Engineer: A helix-borne tyrosine marks this site on the ImmA/IrrE family metallo-endopeptidase from Pseudoflavonifractor. The binder is a nanobody, and both chains are numbered sequentially.

Target: MNKVSFSGICKKYGIRLHSFRAAEKYMKMVNLDPSKSSGYSVYQNNPIILYDDERPIEEIRFTVAHELGHILLGHLNYRQKDGVIPEWAEQEANTFASVLIANEILKQCGKGDFTK

Starting nanobody: QVQLVESGGGLVQAGGSLRLSCAASGSIDSILTTGWYRQAPGKERELVAAIISADGIKYYADSVKGRFTISRDNAKNTVYLQMNSLKPEDTAVYYCAAANLDDNRRYWGQGTQVTVSS

Analyst: That tyrosine is the target's Y13, which joins I71, L72, L73 and F96 in a largely hydrophobic surface. All structures and outcomes here are computed, not measured, and real binding may differ.

Engineer: Does I to N at position 52 bind more tightly or more loosely?

Analyst: Far more loosely, by prediction. In CDR2, I52 rests against the target's L72 and F96, while the mutant has no reliable placement. A polar amide probably suits those greasy neighbors poorly.

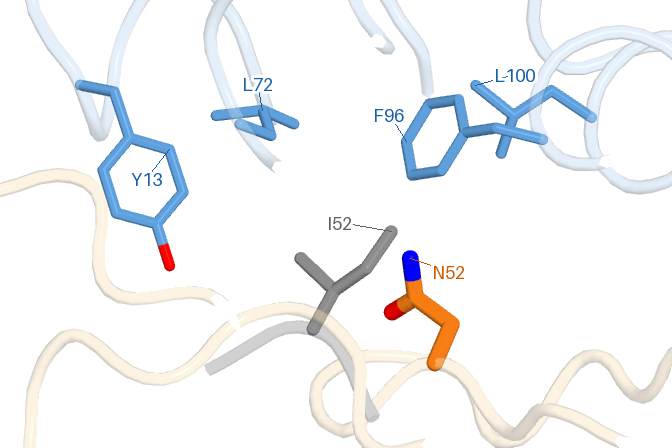
I to N at position 52 near the target's Y13, L72 and F96, with the old side chain gray, the new orange and target residues blue. In every panel, a dashed line is a polar contact in that particular model; the text follows the consensus of the predictions, so the two can differ.

Engineer: Is binding preserved with L to W at position 32, L to Y at 101 and R to Q at 105?

Analyst: No, predicted binding is reduced. In CDR1, L32 touches the target's Y13, I71 and L72; tryptophan trades Y13 for P47. In CDR3, Y101 gives up Y13 and P47 for a backbone hydrogen bond to the target's Y43, while position 105 stays peripheral. The larger rings may disrupt packing around Y13.

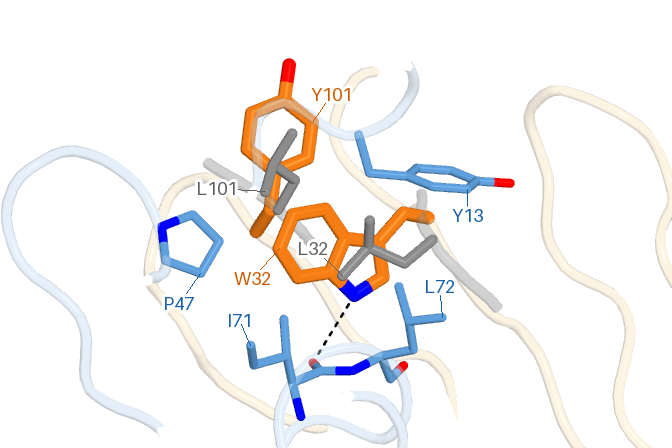
L to W at 32 and L to Y at 101, with the target's Y13, P47, I71 and L72.

Engineer: Does T to S at position 33 weaken binding?

Analyst: No, expected binding is about the same, and the incumbent stays. Both hydroxyl-bearing residues hydrogen-bond to the backbone of the target's L72, so threonine's methyl seems dispensable.

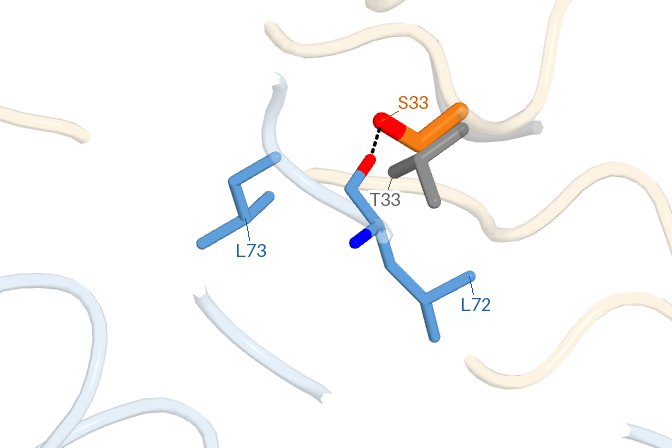
T to S at 33, with the target's L72 and L73.

Engineer: Do I to Y at position 52 and Y to L at 59 leave binding unchanged?

Analyst: No, modelled binding goes down, and the pose becomes uncertain. The incumbent's Y59 lies against the target's T95, F96 and V99. Losing that ring or crowding position 52 could be responsible.

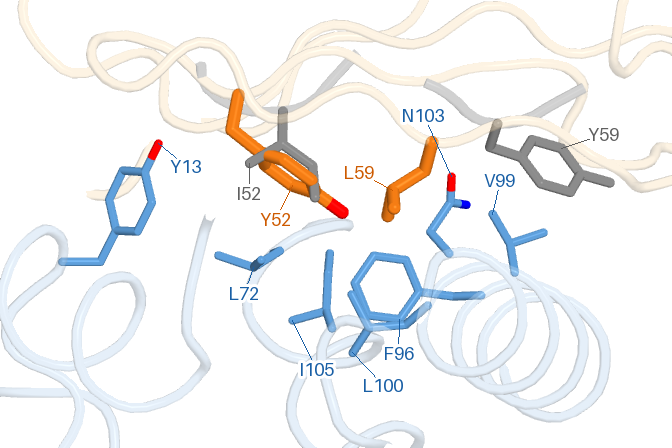
I to Y at 52 and Y to L at 59, with the target's L72, F96 and V99.

Engineer: Tighter or looser with L to F at position 32 and I to T at 52?

Analyst: Looser, the model predicts, with no dependable pose. Both original residues touch the target's L72. A rigid ring and a smaller, more polar residue may fit there less well, though their effects are inseparable.

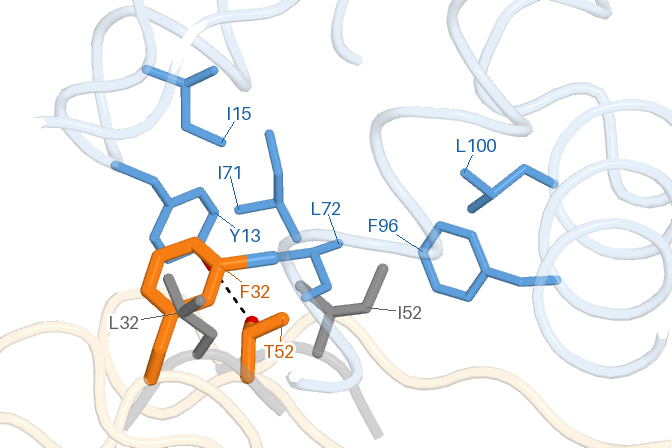
L to F at 32 and I to T at 52, with the target's Y13, L72 and F96.

Engineer: Does binding survive A to V at position 50?

Analyst: Yes, it is predicted to be essentially preserved; the incumbent remains. Alanine grazes the target's F96. Valine reaches the target's L73, but the binder's L47 loses it, perhaps an even exchange.

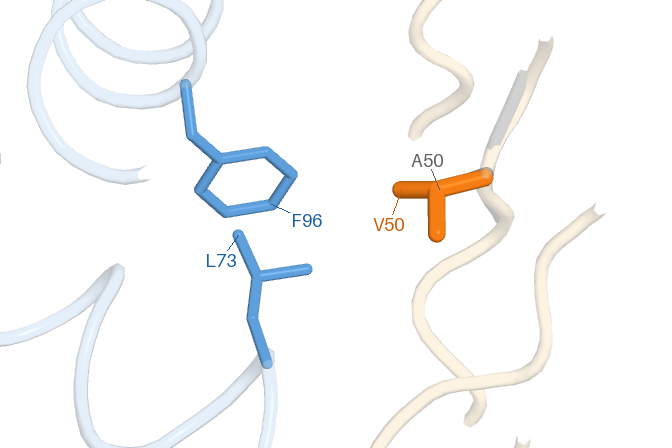
A to V at 50, with the target's L73 and F96.

Engineer: Does L to D at position 32 make a weaker binder?

Analyst: Yes, much weaker in the prediction, with no settled placement. Putting a carboxylate where leucine meets the target's Y13, I71 and L72 would strip water from a charge without an obvious partner.

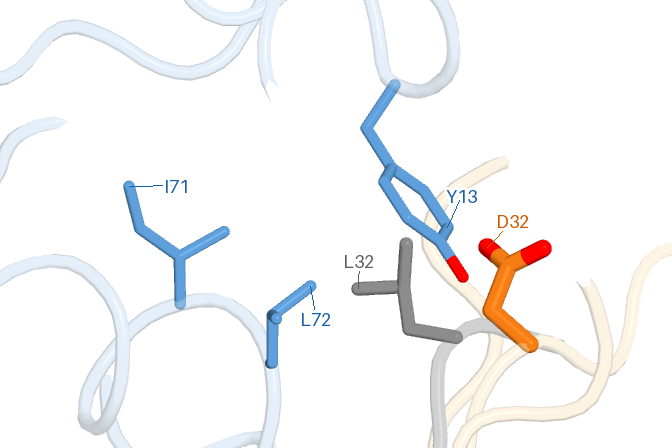
L to D at 32, with the target's Y13, I71 and L72.

Engineer: Is binding unchanged with L to E at position 32 and D to W at 102?

Analyst: No, computed binding falls steeply, and the pose is unresolved. A longer acid probably suits that hydrophobic patch no better. The incumbent's D102 bonds through its backbone to the target's Y43, and tryptophan may disturb that too.

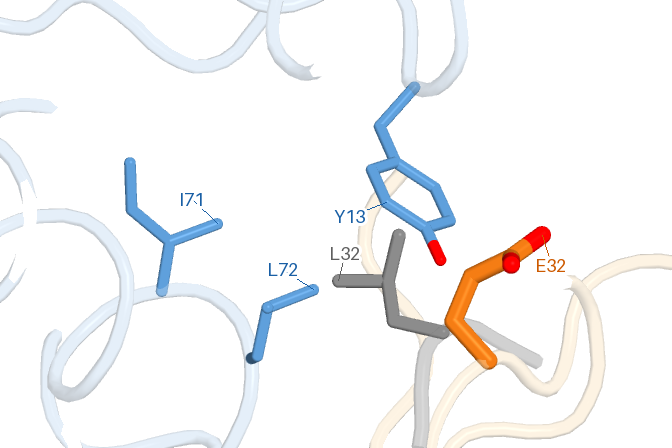
L to E at 32, with the target's Y13, I71 and L72.

Engineer: Does D to R at position 103 tighten or loosen binding?

Analyst: It is predicted to tighten it, giving a new incumbent. Aspartate only brushes the target's Y43, whereas arginine makes a backbone hydrogen bond to it. The binder's Y37 also bonds to the target's E92, and its N104 meets the target's G74. CDR3 may simply sit better, since no salt bridge from the arginine appears.

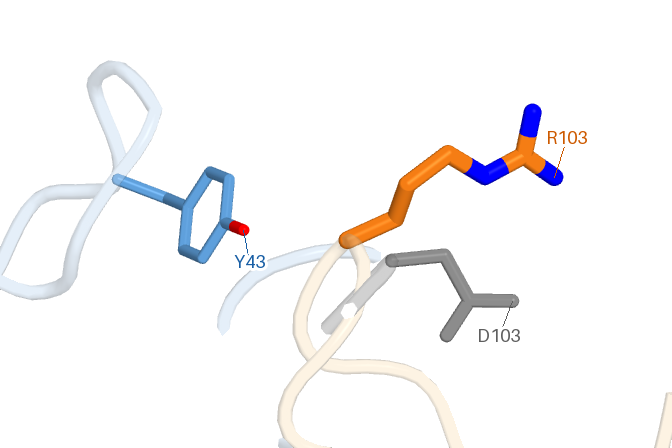
D to R at 103, with the target's Y43.

Engineer: Is binding preserved with S to T at position 53 and N to L at 104?

Analyst: No, expected binding is reduced. Position 53 skims the target's Y13 either way. N104 hydrogen-bonds to the backbone of the target's I71, L76 and N77, while leucine merely leans on L76 and N77. Losing those bonds, plus the binder's R103 bond to Y43, is the likelier cause.

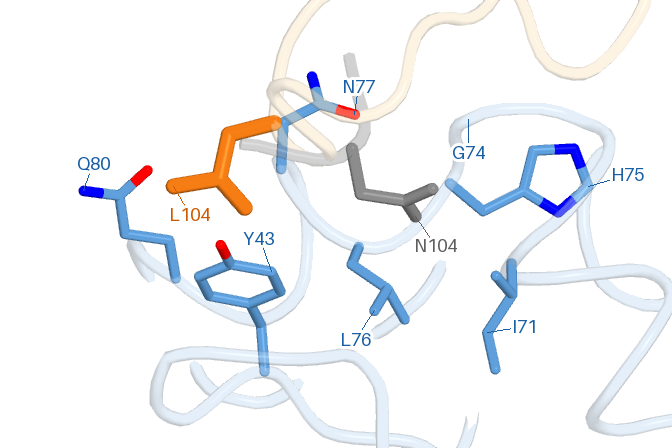
N to L at 104, with the target's I71, G74, L76 and N77.

Engineer: Do I to F at position 52, K to N at 58 and Y to H at 59 weaken binding?

Analyst: Yes, the mutant is modelled as weaker. F52 keeps the target's F96 but loses L72, and H59 keeps only the target's V99. Position 58 hardly participates. Thinner hydrophobic coverage is a plausible explanation.

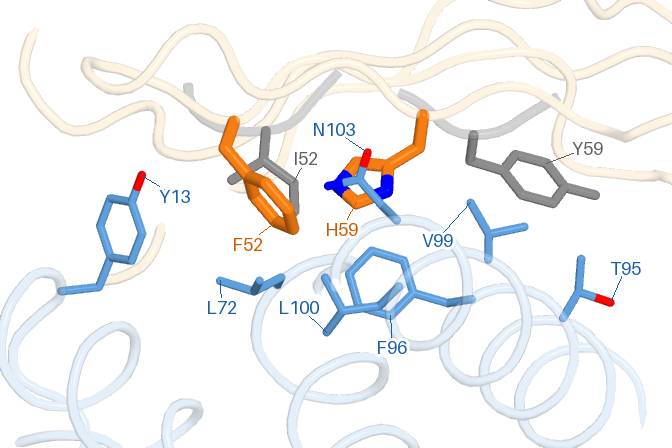
I to F at 52 and Y to H at 59, with the target's L72, T95, F96 and V99.

Engineer: Do L to M at position 32 and I to T at 57 leave binding unchanged?

Analyst: No, predicted binding goes up, and both carry forward. Flexible methionine retains the target's Y13, I71 and L72. Threonine drops the target's I105 but adds a hydrogen bond to its N103, and the binder's D55 gains a salt bridge with the target's K107. Either edit could contribute.

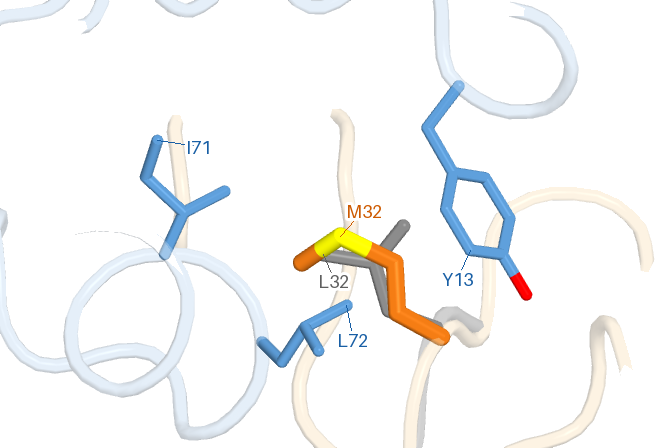
L to M at 32, with the target's Y13, I71 and L72.

Engineer: Tighter or looser with I to P at position 52 and A to I at 99?

Analyst: Far looser, by prediction, with no trustworthy pose. The incumbent's I52 meets the target's F96, and its A99 meets L73. Proline may distort CDR2, and isoleucine may overfill alanine's space.

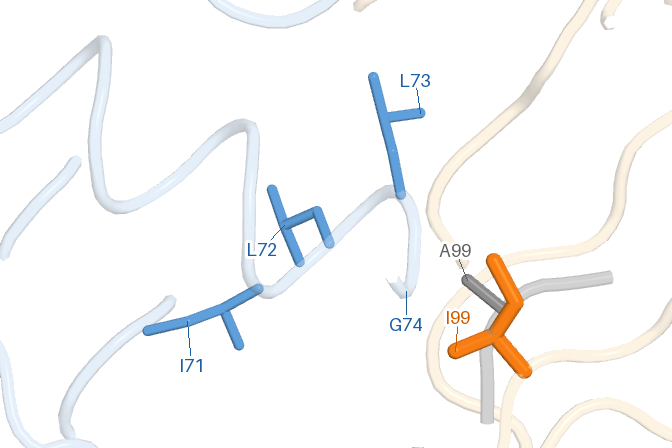
A to I at 99, with the target's I71, L72, L73 and G74.

Engineer: Is binding preserved with N to L at position 100?

Analyst: Preserved and improved, the model predicts, so this becomes the incumbent. Neither residue touches the target consistently, and contacts do not explain the gain.

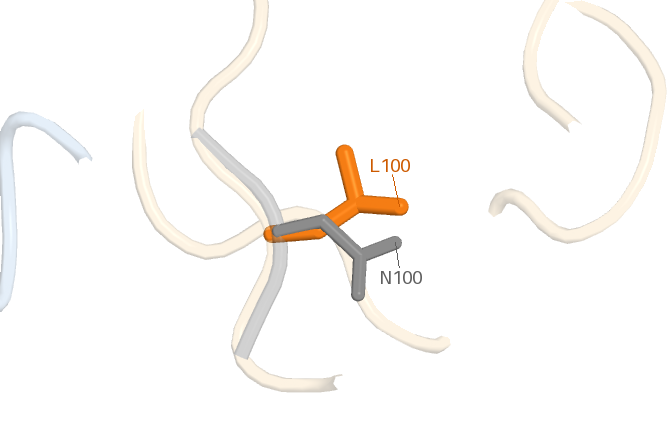
N to L at 100, with no target residue close enough to draw.

Engineer: Do T to Y at position 57 and N to S at 104 make a weaker binder?

Analyst: Yes, weaker as computed. Tyrosine leaves the target's N103 for its V4, L100 and I105, and the binder loses its K107 salt bridge and the F96 contacts from A50 and I52. Serine still bonds extensively to target backbone, so CDR2 disruption seems likelier, though unproven.

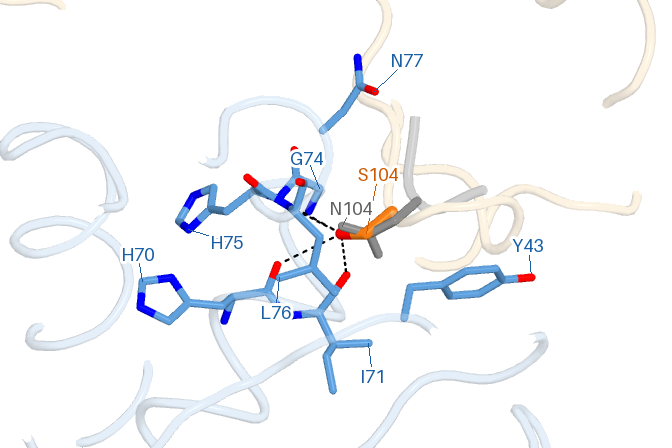
N to S at 104, with the target's H70, I71, G74, H75 and L76.

Engineer: Is binding unchanged with T to V at position 33, L to V at 101 and R to K at 106?

Analyst: No, expected binding rises, and all three join the incumbent. V33 replaces a hydrogen bond with hydrophobic contact on the target's L72. V101 keeps the target's Y13 but releases P47. K106 retains the bond to the target's L73 backbone while losing arginine's E92 salt bridge and its H75 and W88 contacts. Given those losses, the gain has no clear source.

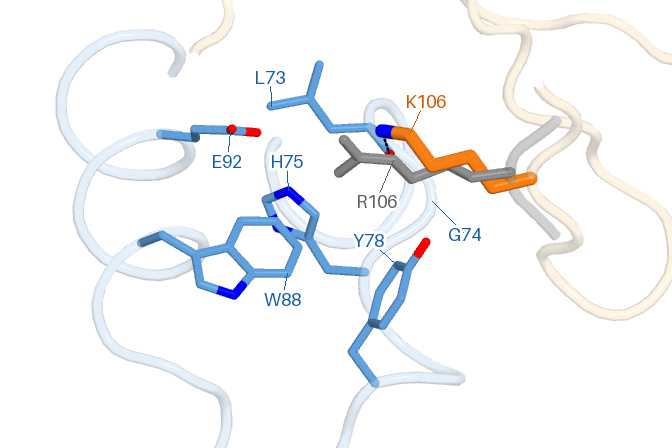
R to K at 106, with the target's L73, G74, H75, W88 and E92.

Engineer: Does M to L at position 32 bind more tightly or more loosely?

Analyst: Far more loosely, in the prediction. Both residues touch the target's Y13, I71 and L72, so the contacts leave this unexplained. Unbranched methionine may fit better, at least in this background.

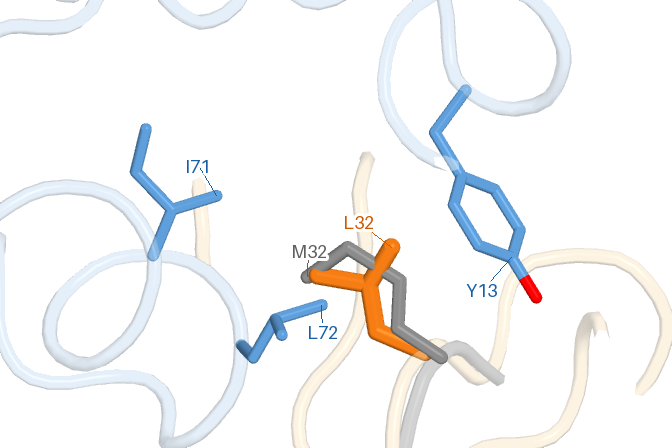
M to L at 32, with the target's Y13, I71 and L72.

Engineer: Which design is best overall?

Analyst: The incumbent carrying M32, V33, T57, L100, V101, R103 and K106, predicted to bind far better than the start, with a confidently modelled interface.

Its sequence: QVQLVESGGGLVQAGGSLRLSCAASGSIDSIMVTGWYRQAPGKERELVAAIISADGTKYYADSVKGRFTISRDNAKNTVYLQMNSLKPEDTAVYYCAAALVDRNRKYWGQGTQVTVSS

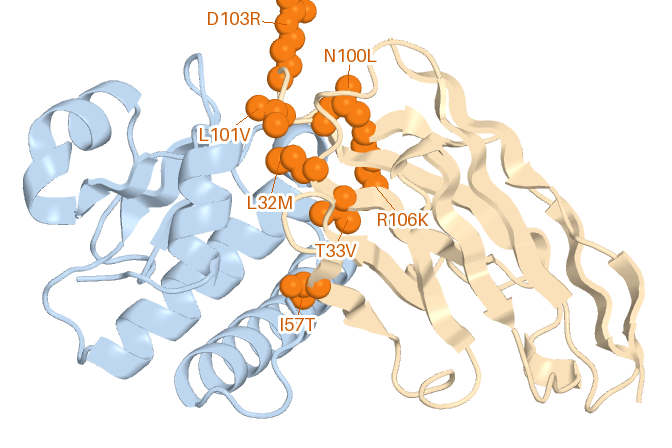
The final complex, with target pale blue, binder pale orange and side chains that differ from the start as orange spheres.

Engineer: What does this target want from a binder?

Analyst: The predictions favor flexible, hydrophobic methionine at binder position 32 against the target's Y13, I71 and L72, with valines at 33 and 101 fitting alongside. They favor isoleucine at 52 and tyrosine at 59 over the target's F96, and a small residue at 99 beside its L73.

Around that core, the preferred design has polar partners: binder T57 for target N103, D55 for K107, and Y37 for E92. Its R103 backbone meets the target's Y43 and N77, while its N104 and K106 bond to exposed target backbone. Leucine at binder position 100 is favored without direct contact.

The predictions argue against acids at 32 and asparagine at 52. More tentatively, since they come with other edits, they also disfavor rings at 32, 52 or 57, extra bulk at 99, and a nonpolar residue at 104.